The target was the ribosomal silencing factor RsfS.

Target sequence: MRDLAVAALEDAKGQDIQVIDLADRSSFADYMIIVSGTSTRQVKAMSDRLIDNVRAHGIRPLGVEGAREAEWILVDLADVVVHLMLPQTRAFYNLEKLWAAPPASRSLRA

Starting nanobody, numbered sequentially rather than by an antibody scheme: QVQLVESGGGLVQVGGSLRLSCVVSGSSFGNQIIGWYRQAPGKRREMVADIPDEEKPLYAGSVKGRFTISRDNAKKTSYLQMNNVKPEDTGVYYCRLVDILIYWGQGTQVTVSS

Nothing was measured in the laboratory; all structures and effects on binding are a model's predictions.

The first variant carried D99L+I100V+L101R in the binder's CDR3. In the starting design, D99 lay against target W99, I100 sat among target L22, S26, F28, M32, V81 and W99, and L101 touched target F28, L74, D76 and V81. Predicted affinity increased, and the variant became the parent sequence, the base for further mutation. L99 now rested on target F28, while V100 kept most of the hydrophobic contacts and a backbone hydrogen bond to target H83. R101 formed a salt bridge with target D76 and hydrogen bonds to the backbone of target F28 and A78. Giving that aspartate a charged partner plausibly helped, although the three mutations were not separated.

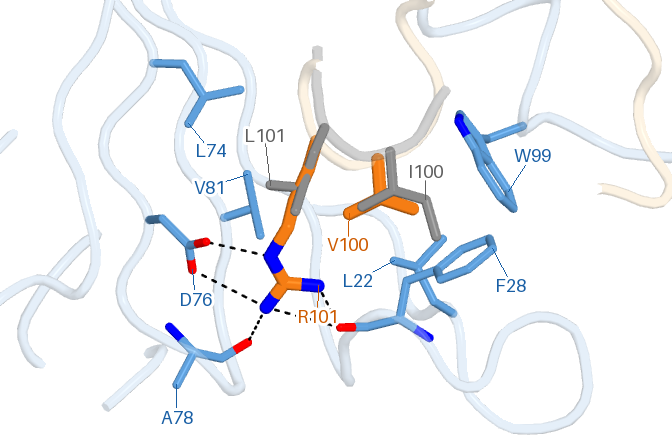
I100V and L101R near target L22, F28, D76, V81 and W99, with old side chains in gray, new ones in orange and target residues in blue. Only one of the repeated predictions is pictured each time, with dashes for its possible hydrogen bonds; the discussion ignores those that don't recur across predictions.

L99G removed the binder side chain that rested on target F28. Predicted affinity decreased, and the leucine was retained. The glycine only grazed target M32 and W99, the binder shifted on the surface, and its I33 lost contact with target L95. Less nonpolar surface and a more flexible loop could both have contributed.

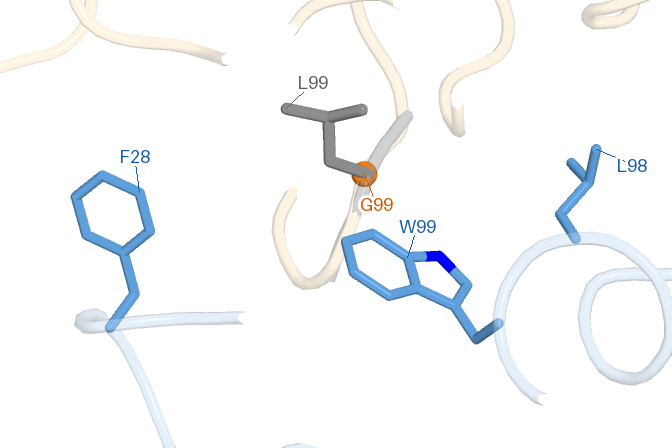
L99G beside target F28, L98 and W99.

In CDR2, D50K reversed the charge of a residue that lay against target Y93 and hydrogen-bonded to it. The result was a large decrease in predicted affinity, and the mutation was dropped. The model could not place this variant reliably. Lysine is longer than aspartate and cannot accept a hydrogen bond from a tyrosine hydroxyl, which may account for the loss.

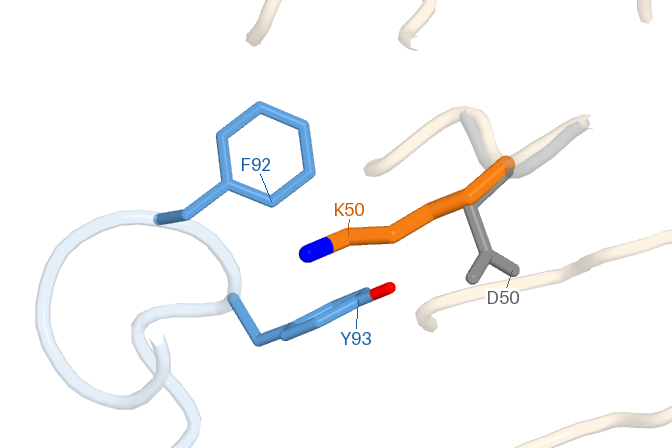
D50K superimposed on the parent's pose, with target F92 and Y93.

D50L+E55V+V100M changed the same partner of target Y93, together with binder E55, which had no lasting target contact, and binder V100, which sat among target L22, F28, V81 and W99. Predicted affinity decreased sharply, so the parent sequence stood. No dependable complex emerged. Leucine could not have kept the hydrogen bond to the tyrosine, and methionine may have crowded the valine's site, but no one mutation could be blamed.

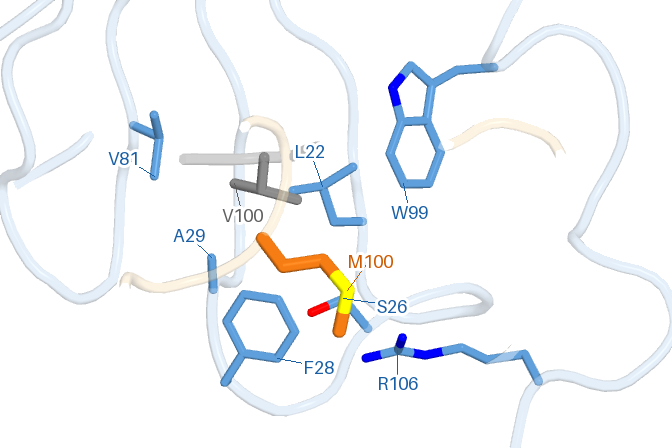
V100M among target L22, F28, V81 and W99.

I102S put a small polar side chain in CDR3 where isoleucine had touched target E65 and L74. A large increase in predicted affinity followed, and this variant became the parent sequence. S102 hydrogen-bonded to target E65, which also gained a salt bridge with binder R96. Further away, binder K56 met target F92 and binder V100 reached target M32. The likely explanation is that a carboxylate is poorly served by a hydrocarbon neighbor: serine offered it a hydrogen-bond donor and perhaps left room for the arginine to approach.

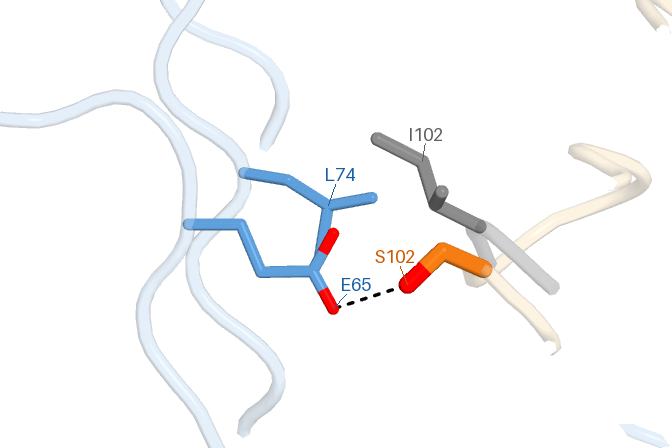
I102S beside target E65 and L74.

L58K replaced a CDR2 leucine that leaned on target F92. Predicted affinity was essentially unchanged, and the parent sequence was kept. The lysine leaned on the same ring, presumably because its methylene chain could stand in for the nonpolar surface of leucine.

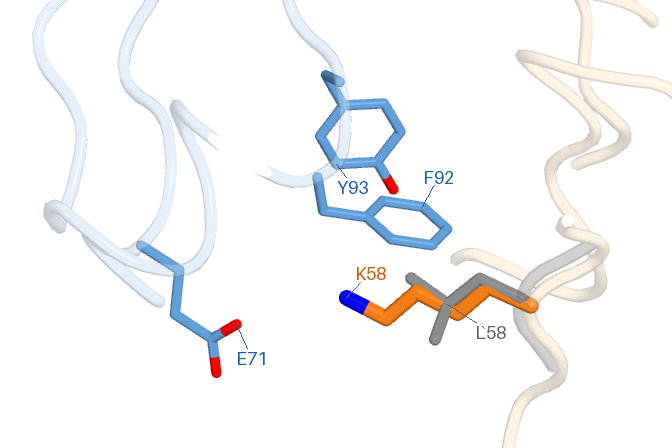
L58K with target E71, F92 and Y93.

In CDR1, N31F exchanged an asparagine in contact with target L98 for an aromatic residue. Predicted affinity decreased steeply, and the variant was set aside. Its position on the target was too uncertain for contacts to be read. Although phenylalanine is chemically a good partner for leucine, the ring may not have fitted the loop as it was then arranged.

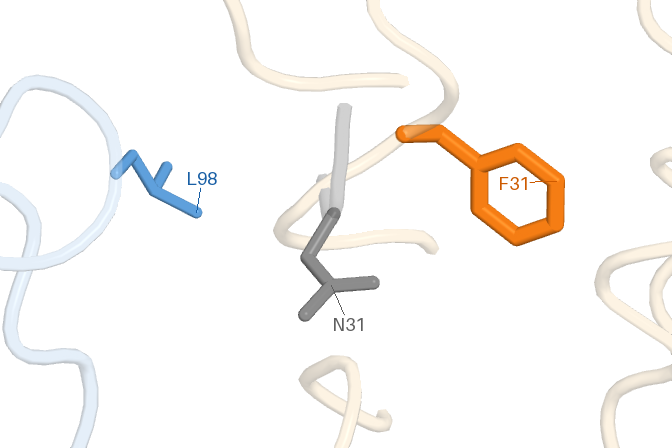
N31F superimposed on the parent's pose, next to target L98.

N31F+I34A+L58K combined the two preceding mutations, at binder positions touching target L98 and F92, with the shortening of I34, a CDR1 residue without a persistent target contact. Predicted affinity increased, and all three entered the parent sequence. Neither F31 nor A34 engaged the target consistently, and K58 still lay on target F92. The gains appeared elsewhere, as binder F29 met target W99 and binder D53 formed a salt bridge with target K97. Since N31F alone had been harmful and L58K neutral, the smaller residue at 34 may have let CDR1 settle differently around the phenylalanine. I34A was never examined alone, however, so the gain belonged to the combination.

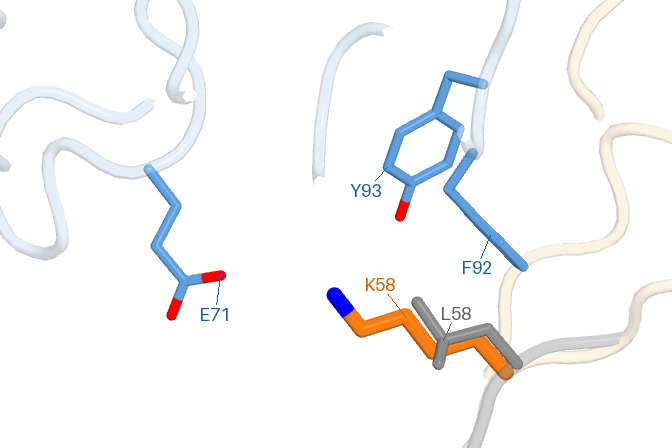
L58K in the triple variant, with target E71, F92 and Y93.

P52L+D53S+K56R altered three CDR2 contacts: P52 on target F92 and Y93, D53 paired with target K97, and K56 on target F92. There was a large decrease in predicted affinity, and none of the mutations was kept. With no trustworthy binding geometry, the cause stayed open. Both the proline's restraint on the loop and the aspartate's charge had been removed at once.

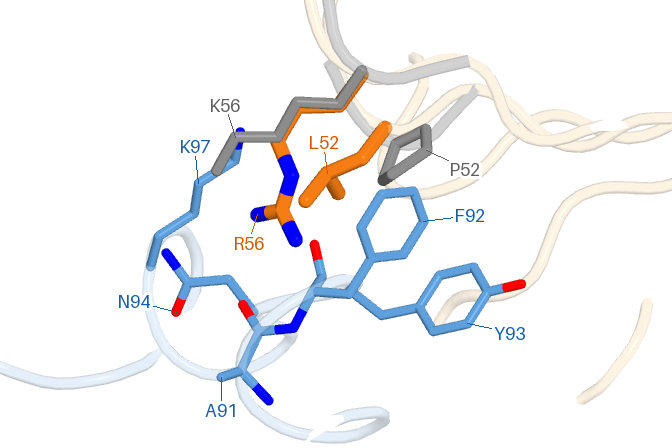
K56R and P52L superimposed on the parent's pose, near target F92, Y93 and K97.

F29W+V98T+S102M spanned two binder loops. F29 had touched target R25 and W99, V98 had rested on target W72, and S102 had hydrogen-bonded to target E65. Predicted affinity decreased greatly, leaving the parent sequence in place. W29 touched target L108 instead of the former partners, T98 stayed on target W72, and M102 lay against target E65, W72 and L74. Target E65 lost its salt bridge with binder R96 and its packing against binder W104, and binder V100 drew away from target M32. Methionine thus seemed to restore the mismatch seen with isoleucine at 102, though the other mutations may have shared the cost.

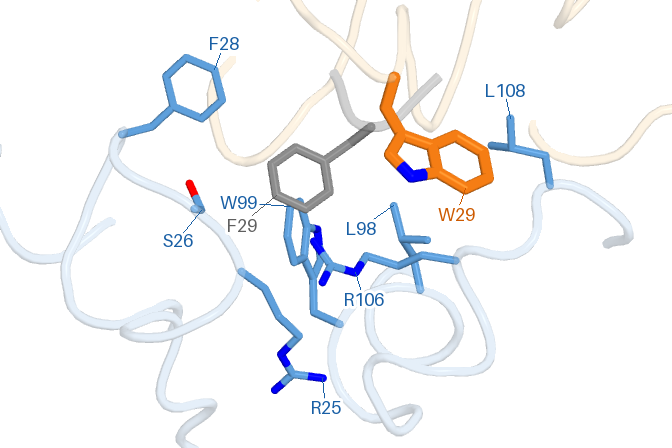
F29W with target R25, W99 and L108 among the surrounding residues.

D50S+K56A+S102A shortened the binder side chains that met target Y93, F92 and E65, respectively. The variant showed a steep decrease in predicted affinity and was discarded. No clear binding mode was found. Alanine at 102 could not donate the serine's hydrogen bond, and serine at 50 may have fallen short of the tyrosine, but these effects could not be told apart from the loss of the lysine.

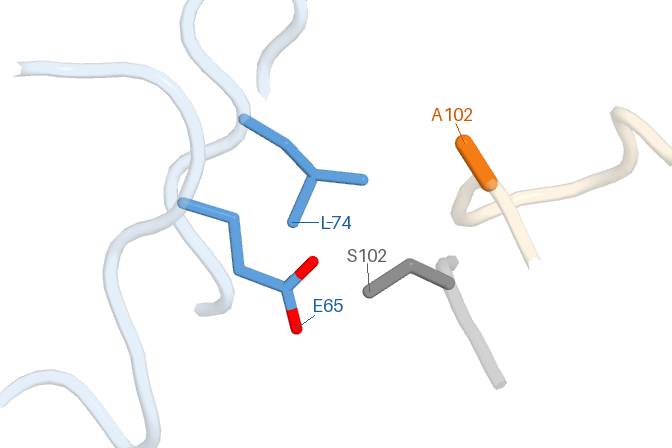
S102A beside target E65 and L74.

P52L was then made alone, replacing the binder proline that touched both target F92 and Y93. Predicted affinity decreased sharply, and the proline stayed. Leucine retained only the tyrosine contact, while binder F29, I33 and D53 parted from target W99, L95 and K97, respectively. Losses reaching into CDR1 suggested that the proline helped to seat both loops. This mutation could also have been enough to explain the earlier CDR2 triple variant.

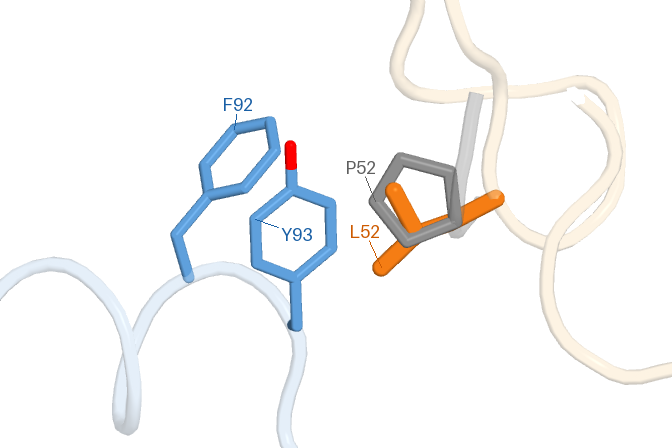
P52L against target F92 and Y93.

D53R+K58I+V100S reversed the binder charge facing target K97, changed a contact with target F92, and placed a hydroxyl where valine had sat among target L22, F28, M32, V81 and W99. The decrease in predicted affinity was large, and the parent sequence was retained. The model did not settle on a complex. Repulsion between arginine and the target lysine was one plausible cause, and burial of a polar group in a hydrophobic site was another.

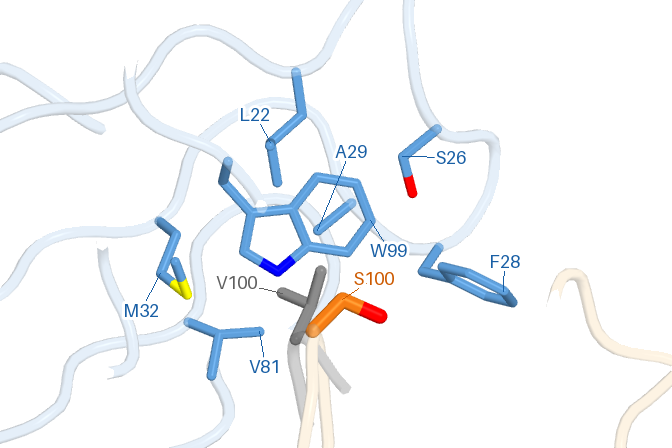
V100S superimposed on the parent's pose, among target L22, F28, M32, V81 and W99.

K56R, on its own, exchanged one basic residue for another where the binder touched target F92. Predicted affinity stayed about level, and the lysine was kept. Arginine preserved the contact and added a hydrogen bond to the backbone of target F92. Binder F31 also reached target L98, but the salt bridge between binder D53 and target K97 disappeared. Either the gains and the loss balanced, or none of these contacts was worth much.

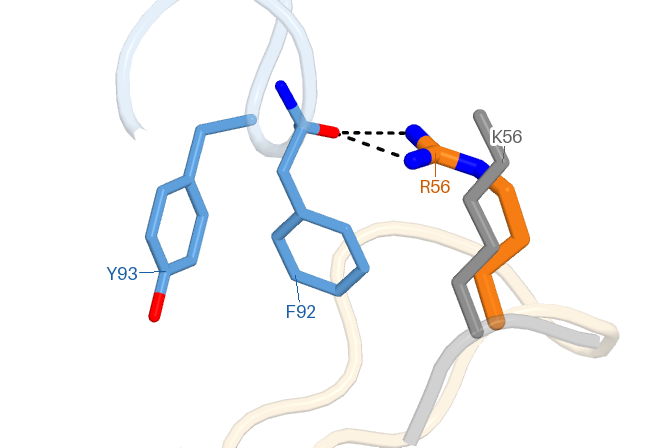
K56R beside target F92 and Y93.

P52F set an aromatic ring in place of the binder proline lying on target F92 and Y93. Predicted affinity decreased by a wide margin, and the mutation was not adopted. Phenylalanine touched target Y93 and N94 but no longer F92. As leucine had lost the same contact, the site appeared to depend on proline's compact shape or backbone restraint more than on hydrophobic bulk.

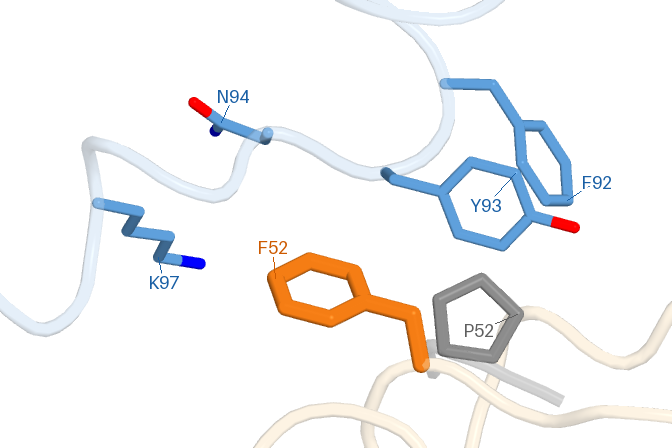
P52F with target F92, Y93, N94 and K97.

F29L+V100T+Y103S changed the binder ring that touched target R25 and W99, the valine in the hydrophobic site around target V81, and a tyrosine that only brushed target F28. Predicted affinity decreased greatly, and the parent sequence remained as it was. The variant could not be positioned with any certainty. Threonine is close to valine in shape, so any cost at 100 probably came from polarity, but the loss of either aromatic ring could also have mattered.

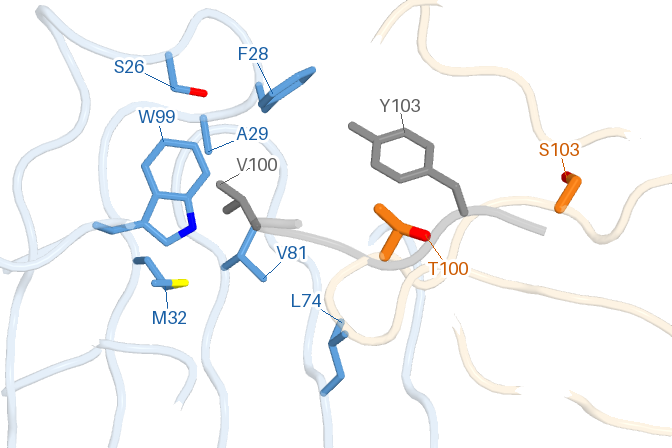
V100T and Y103S superimposed on the parent's pose, near target F28, M32, V81 and W99.

The best design overall therefore carried N31F+I34A+L58K+D99L+I100V+L101R+I102S. Its interface was modelled with confidence, and its predicted affinity was far higher than that of the starting nanobody.

Final sequence: QVQLVESGGGLVQVGGSLRLSCVVSGSSFGFQIAGWYRQAPGKRREMVADIPDEEKPKYAGSVKGRFTISRDNAKKTSYLQMNNVKPEDTGVYYCRLVLVRSYWGQGTQVTVSS

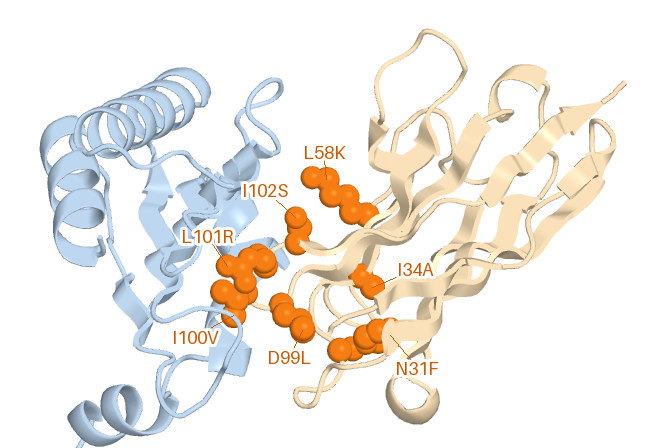
The whole final complex, with the target in pale blue, the binder in pale orange and the side chains that differ from the start as orange spheres.

Against RsfS, the predictions favored a CDR3 that was nonpolar where the target was nonpolar and offered polar partners to its acidic residues. Binder V100 occupied the site formed by target L22, F28, M32, V81 and W99, with L99 on target F28 and W99 and V98 on target W72. Alongside them, binder R101 paired with target D76, while binder S102, R96 and W104 engaged target E65. The small hydrogen-bond donor at 102 was the clearest single gain. At a second patch, around target F92 and Y93, the predictions favored aspartate at binder position 50 and proline at 52, and tolerated lysine or arginine at 56 and leucine or lysine at 58. In CDR1, F29 added contact with target W99, and phenylalanine at 31 was favored only in company with I34A+L58K.

The predictions disfavored glycine at binder position 99, lysine at 50 and larger hydrophobic residues at 52, each shown by single mutations, as well as nonpolar bulk at 102 beside the target glutamate. Polar residues or methionine at 100, other replacements of D50 and replacements of F29 also looked best avoided, although that evidence came only from variants with several mutations.